# Designing a minibinder against very short patch repair endonuclease

The target is very short patch repair endonuclease from Alphaproteobacteria.

Target sequence: MTASRPDPITSARMAGVRQKGTQIETVVAGVLREKGLRYRKNVKQLAGSPDFANRSRHWAIFVNGCFWHHHTGCRKATVPKTNTDFWTRKFRDNRRRDAQAIRSLRRSGYHVIVVWECKKGRIRSKLGKILEARRIDPR

Starting binder: NEEDRKLFSFMSEDELDILEQLMDIYLIEIGHKYSGPDDIREQAKKAALEIYETFELSKEEQEKVKKYFMAKVERYIEEQRKKKEQQ

The two are predicted to dock like this:
Amino acid sequence: MTASRPDPITSARMAGVRQKGTQIETVVAGVLREKGLRYRKNVKQLAGSPDFANRSRHWAIFVNGCFWHHHTGCRKATVPKTNTDFWTRKFRDNRRRDAQAIRSLRRSGYHVIVVWECKKGRIRSKLGKILEARRIDPR
Amino acid sequence: NEEDRKLFSFMSEDELDILEQLMDIYLIEIGHKYSGPDDIREQAKKAALEIYETFELSKEEQEKVKKYFMAKVERYIEEQRKKKEQQ
């Protein structure tokens, strides 16, 4: 069952979320380049279409907006009071899809990383783990 | 916390975060529709089945998740009972 059209406040919030997601993706790309990690963007051939991945080196990165993915413990992970049933079902379905994708990729031997927009300070350390876990030659 | 991480060593930290988020979302949905403790427990057990499928959990892993989730459900039920008594 789909909810009715979002109100103007919800629409403005969604627009802001998209803009911030682009900023985080730029930061991730910068850190990957700094560390010499080769990657492709928006890899649709892999489960969950990771925002960044390297299939030959078997790693994938998902960049999650805290609102859309309902990041527990994050101030941005609120449930809108308008259309609450729509949003909780949407968040549940998103989280289930995220879990299924991560599990599928891990079973295929991938090292999977999730980056949250509220955790920008952790990006460098999380991405450094790709080199440690895979012993990846930067070539 | 750290004890929870040890209990769920079969999950990555990111998977454990998603599990926690799913449990919270399911409880929000259940609490919006049901107020009776038995109804809440029944619906929570149904939600647990979806969690097992989502993570493709083994039977042993399912028991660990069930124990953890149902403990969270019982705390939720107790919190709702206390709110009712304060009225």

Every structure and outcome here is a computed prediction, and none has been tested at the bench.

## Step 1: D24N+E53D

Is the binder predicted to bind better with D24N+E53D?

Prediction: No, about the same. Binder position 24, on helix 2, only grazes the target's Thr72, with or without its charge. On helix 3, the shorter Asp53 keeps the salt bridge that Glu53 makes to the target's Arg96, so either acid appears to reach. The starting binder remains the template, the best design so far, on which the next swap is made.

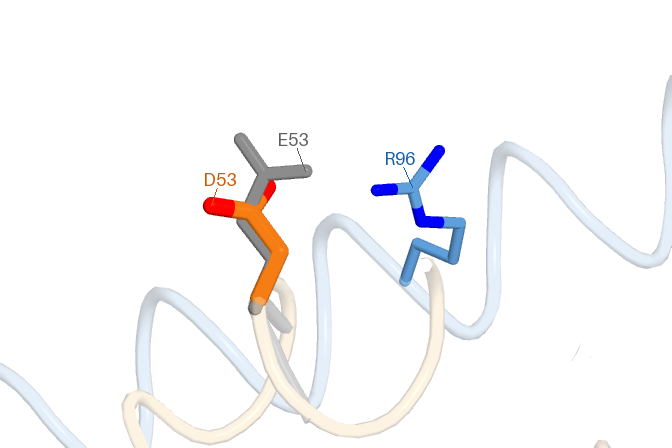
E53D beside the target's Arg96, with the old side chain in gray, the new one in orange and the target residue in blue. Dashes in these pictures mark polar contacts in a single prediction; the text counts only contacts that most of the models share.

## Step 2: T54K

Is T54K a gain-of-affinity swap in the model?

Prediction: No, predicted affinity falls sharply. The binder's Thr54, on helix 3, rests against the target's Arg96 and hydrogen-bonds to it. With lysine there, the binder cannot be placed reliably. A long, positive side chain probably both crowds and repels the arginine. Thr54 stays.

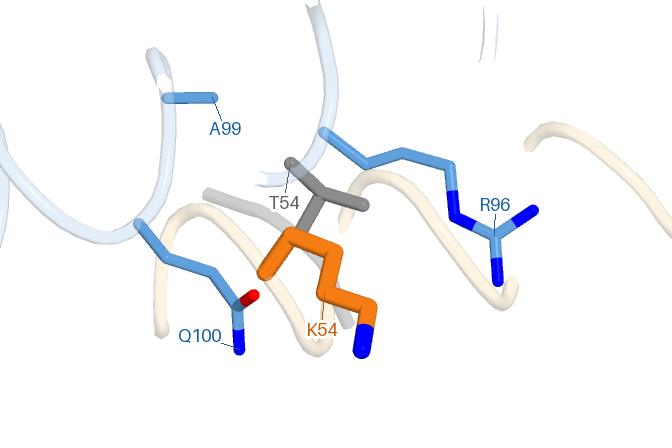
T54K with the target's Arg96, Ala99 and Gln100.

## Step 3: E15G+I18V+I28A

Would E15G+I18V+I28A be expected to disrupt binding?

Prediction: Yes, modelled binding is badly disrupted. On binder helix 2, Glu15 forms salt bridges with the target's Arg103 and Arg106, Ile18 lies against its Arg95, Asp98 and Ala99, and Ile28 just brushes its Thr88.

The variant docks differently, with Val18 against the target's Trp68, Phe86, Trp87 and Lys90. Losing charge pairs and hydrophobic bulk together plausibly undermines the original fit, though no single swap can be blamed. The template is unchanged.

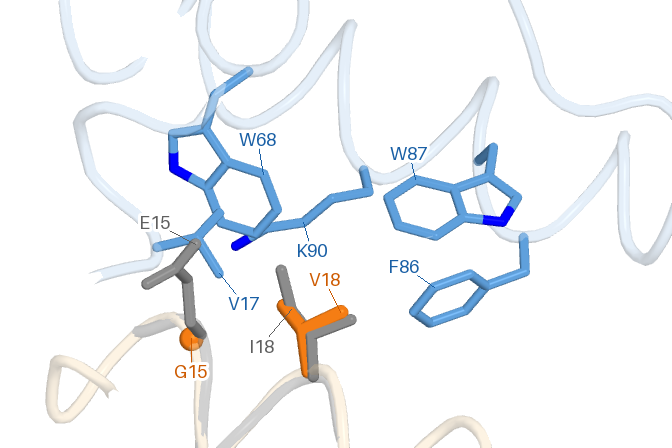
I18V and E15G, with the template overlaid on the variant's pose, near the target's Val17, Trp68, Phe86, Trp87 and Lys90.

## Step 4: S58N

Would dropping S58N from the panel mean missing a better predicted binder?

Prediction: No, it is expected to bind about the same. Binder position 58 lies in a loop where neither serine nor asparagine keeps in touch with the target, so exchanging these small polar residues has little to act on. Ser58 stays.

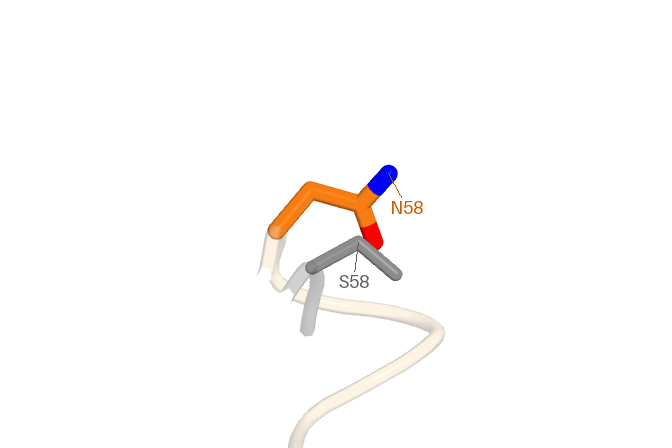
S58N, with no target residue near enough to be drawn.

## Step 5: Y26F+F55I

Does the modelled binder hold the target better with Y26F+F55I?

Prediction: No, far worse, and no dependable pose emerges. In the template, Tyr26 on helix 2 leans on the target's Arg92. Phe55 on helix 3 covers the target's Ala99 and makes a backbone hydrogen bond to its Arg103. One swap removes a hydroxyl, and the other replaces a flat ring with a branched chain. Either could spoil the fit, and neither is kept.

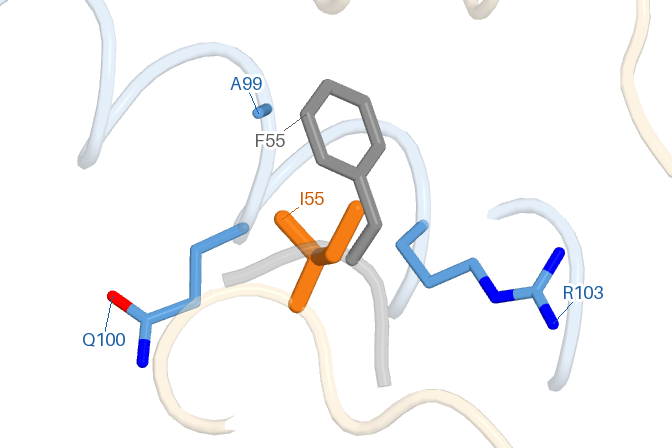
F55I with the target's Ala99, Gln100 and Arg103.

## Step 6: I18R+Q21E+I25E

Does I18R+Q21E+I25E bring a gain in computed affinity?

Prediction: No, it greatly reduces it, leaving the binder's placement uncertain. All three positions line helix 2. The binder's Ile18 and Gln21 meet the target's Arg95, Gln21 with a hydrogen bond, while Ile25 sits against the target's His70, Phe91 and Arg92.

Acids might seem natural partners for this arginine-rich surface, but burying charges strips them of water, which may be the cost here. The individual effects cannot be separated, and the template stands.

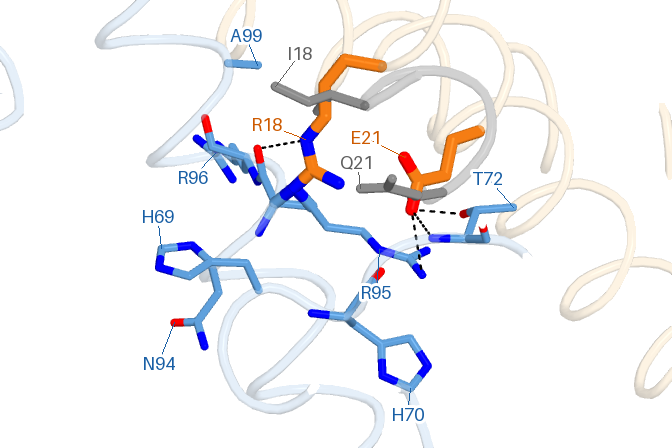
Q21E and I18R with the target's His69, His70, Thr72, Asn94, Arg95, Arg96 and Ala99.

## Step 7: M11L+E50Q

Would M11L+E50Q disrupt binding in the model?

Prediction: No, it enhances predicted binding, and the variant becomes the template. In a binder loop, Leu11 only skims the target's Arg103 and Arg106, as methionine does, but neighbouring Phe10 gains a backbone hydrogen bond to Arg103. On helix 3, neutral Gln50 gives up the salt bridge to the target's Arg96, and the binder's Glu53 loses its own.

A better-seated loop may outweigh those losses, but the credit belongs to the pair of swaps.

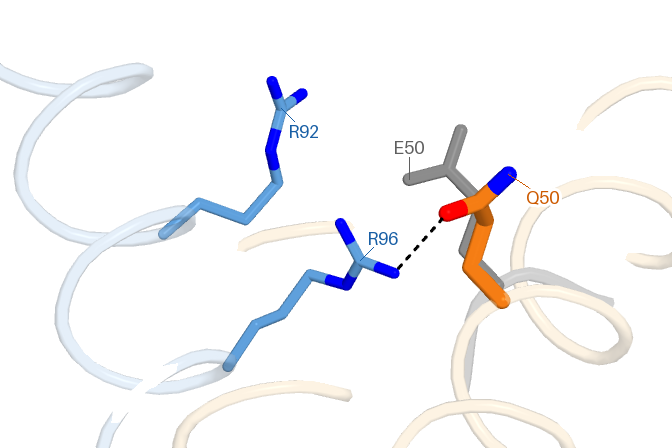
E50Q with the target's Arg92 and Arg96.

## Step 8: F55Q

If we leave F55Q out, do we miss a better predicted binder?

Prediction: No, leave it out; computed binding declines steeply. The template's Phe55 presses against the target's Ala99 and Arg103, and with glutamine no trustworthy complex is found. A polar amide is probably a poor substitute for a broad ring over alanine's methyl group and arginine's carbon chain. Step 5 also fits a need for that ring.

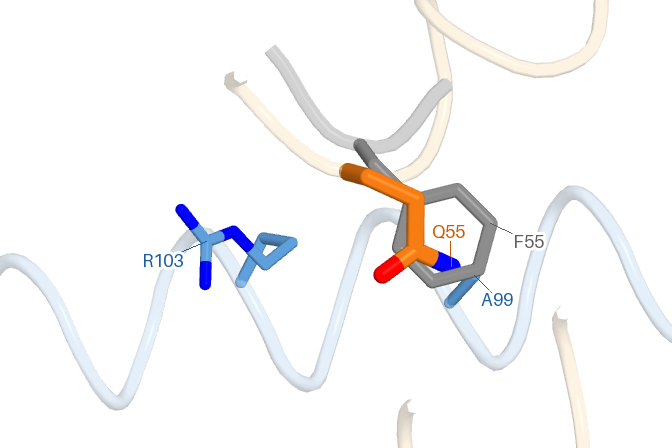
F55Q, with the variant overlaid on the template's pose, beside the target's Ala99 and Arg103.

## Step 9: E29M

Is binding expected to be better with E29M?

Prediction: No, about the same. The binder's Glu29, on helix 2, touches the target's Thr88 and Arg92 and forms a salt bridge with the latter. Methionine keeps both packing contacts without the charge, while the binder's Glu53 regains its bridge to the target's Arg96. Packing may be enough here, or the regained bridge may compensate. Glu29 stays.

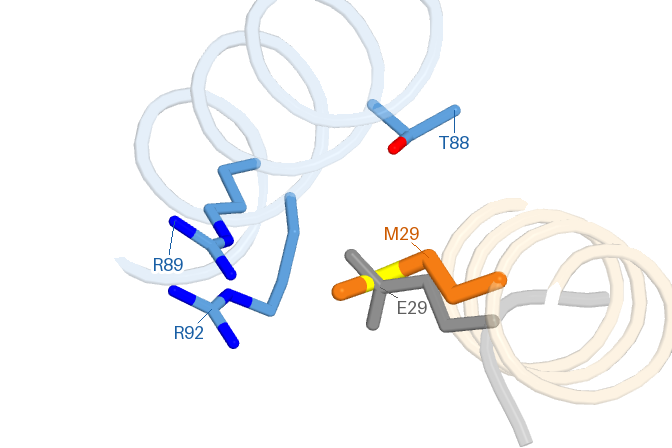
E29M with the target's Thr88, Arg89 and Arg92.

## Step 10: E15D

Is E15D predicted to be a gain-of-affinity swap?

Prediction: No, modelled affinity drops a long way. The binder's Asp15 still pairs with the target's Arg103 and Arg106, but loses glutamate's packing against them and Ile102. The binder's Phe10 also loses its hydrogen bond to Arg103, and its Asp14 leaves the target's Val114 for Arg106.

With one methylene fewer, the acid seems to keep its salt bridges at the expense of the surrounding fit. Glu15 is retained.

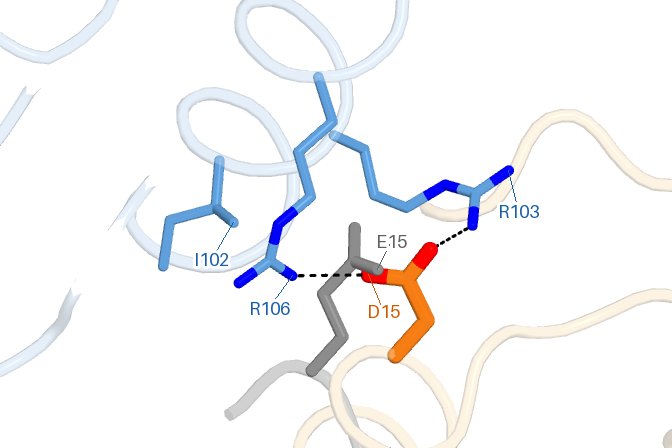
E15D with the target's Ile102, Arg103 and Arg106.

## Step 11: H32N

Would H32N disrupt predicted binding?

Prediction: No, it improves it, and H32N joins the template. On binder helix 2, His32 makes only glancing contact with the target's Asp85, and the smaller Asn32 has no lasting partner.

Elsewhere, the binder's Glu15 and Gln21 gain hydrogen bonds to the target backbone at Arg103 and His70, respectively. Its Asp14 loses a hydrogen bond to the target's Val114 and a salt bridge to Lys126, and Glu15 stops packing against the target's Arg106. These mixed changes do not clearly explain the gain.

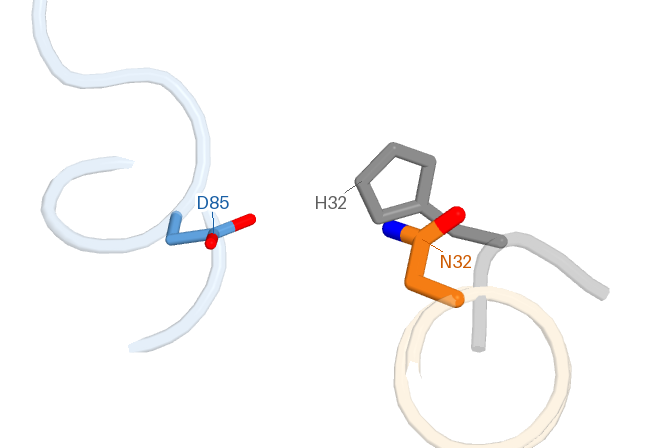
H32N with the target's Asp85.

## Step 12: S12Q+I25H

Would setting S12Q+I25H aside cost us a better predicted binder?

Prediction: No, set it aside; expected binding is far weaker. The binder's Gln12, in a loop, still meets the target's Arg106, and its His25 still meets Arg92. However, the binder's Asp14 comes away from the target's Val114, and the target's Arg103 loses a backbone hydrogen bond with binder Glu15 and a salt bridge with binder Glu61. A bulkier loop residue, or a polar ring in place of isoleucine, may be shifting the binder.

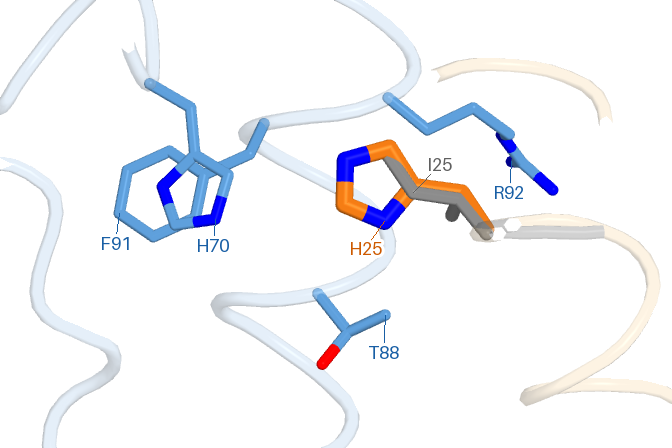
I25H with the target's His70, Thr88, Phe91 and Arg92.

## Step 13: E20L+Q50E+E56D

Does the binder bind better in the model with E20L+Q50E+E56D?

Prediction: Yes, better, and all three swaps enter the template. Restoring the binder's Glu50 turns a hydrogen bond with the target's Arg96 into a salt bridge, and binder Glu53 pairs with that arginine again. In the binder's loop, Asp56 keeps glutamate's backbone hydrogen bond and salt bridge to the target's Arg107.

Position 20 on helix 2 has no regular target contact before or after. The paired acids are an appealing explanation, but this step does not isolate them.

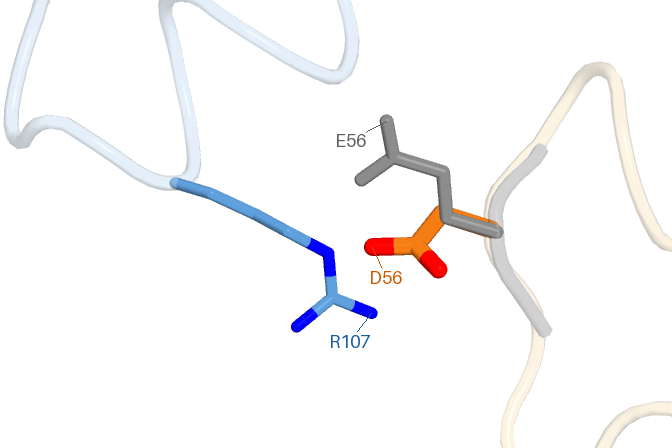
E56D with the target's Arg107.

## Step 14: E50I

Does E50I raise the computed affinity?

Prediction: No, it is essentially unchanged. The binder's Ile50 lies against the target's Arg96, while the salt bridges from binder positions 50 and 53 disappear. Nonpolar contact may replace what the charges provide, which cautions against crediting step 13 to those bridges alone. Glu50 stays.

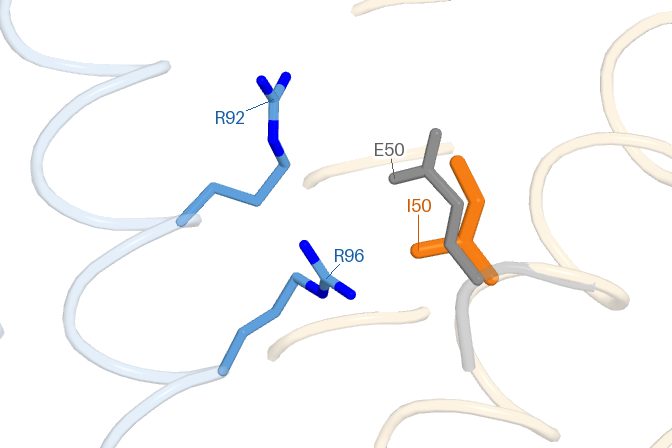
E50I with the target's Arg92 and Arg96.

## Step 15: S12K+E29M

Would S12K+E29M disrupt modelled binding?

Prediction: Yes, severely, and the binder adopts a different pose. Its Lys12 loses serine's contact with the target's Arg106, and its position 29 moves from the target's Thr88 and Arg92 to Trp68. Since E29M alone changes little in step 9, suspicion falls on lysine, whose length and positive charge could push it away from Arg106. Neither swap is carried forward.

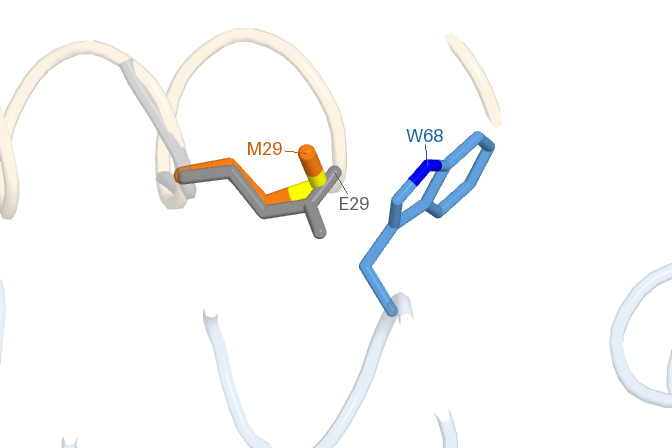
E29M, with the template overlaid on the variant's pose, beside the target's Trp68.

## Step 16: D17E+E29M

Would a panel without D17E+E29M miss a better predicted binder?

Prediction: No, computed binding is about the same, so the template stands. On binder helix 2, Asp17 grazes the target's Thr72, and the longer Glu17 adds only a light touch on His71. The binder's Met29 lies along the target's Thr88, Arg89 and Arg92. Methionine is tolerated again, strengthening the case against Lys12 in step 15.

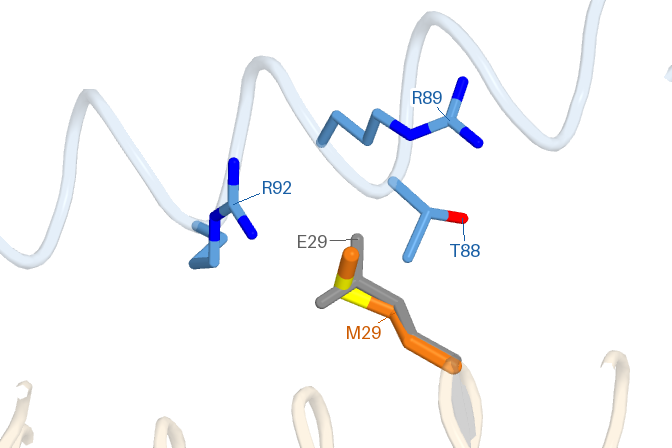
E29M beside the target's Thr88, Arg89 and Arg92.

## What does this target want from a binder?

The best design is the template from step 13. It carries M11L+E20L+H32N+E56D and is predicted to bind far better than the start, with a confidently modelled interface.

Final binder: NEEDRKLFSFLSEDELDILLQLMDIYLIEIGNKYSGPDDIREQAKKAALEIYETFDLSKEEQEKVKKYFMAKVERYIEEQRKKKEQQ

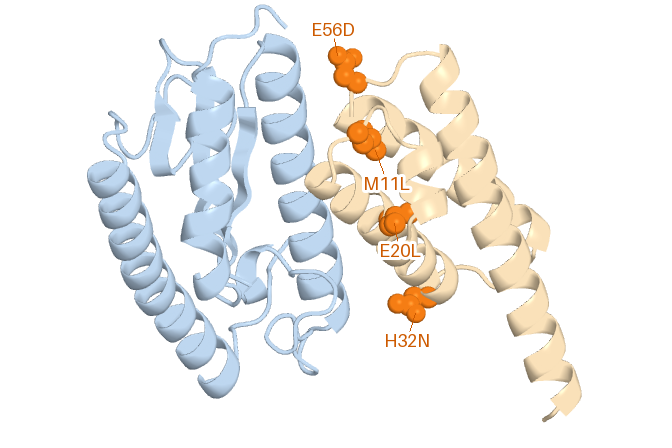
The whole final complex, with the target in pale blue, the binder in pale orange and side chains that differ from the start as orange spheres.

The predictions favor a binder that meets the target's arginine-rich helix with a largely nonpolar centre and acidic edges. At the centre, the binder's Ile18, Leu22, Ile25 and Tyr26 cover the target's stretch from Arg92 to Ala99, and its Gln21 hydrogen-bonds to the target's Arg95 and His70. Their roles rest on contacts and combined swaps. Single swaps give firmer support to three binder residues: aromatic Phe55 over the target's Ala99, small, polar Thr54 beside its Arg96, and Glu15, with glutamate's full reach, at its Arg103 and Arg106.

The edges appear more forgiving. Binder position 29 accepts glutamate or methionine, position 50 accepts glutamate or isoleucine, and either acid serves at 53 and 56. Positions with little target contact can matter too: Asn32 is favored on its own, whereas Leu11 and Leu20 are supported only alongside other swaps.

The predictions disfavor shortening the binder's Glu15, removing its Phe55 ring, and placing lysine at 54 or, probably, 12, next to target arginines. They also argue against filling the packed face of helix 2 with charges, even when those charges look complementary to the target.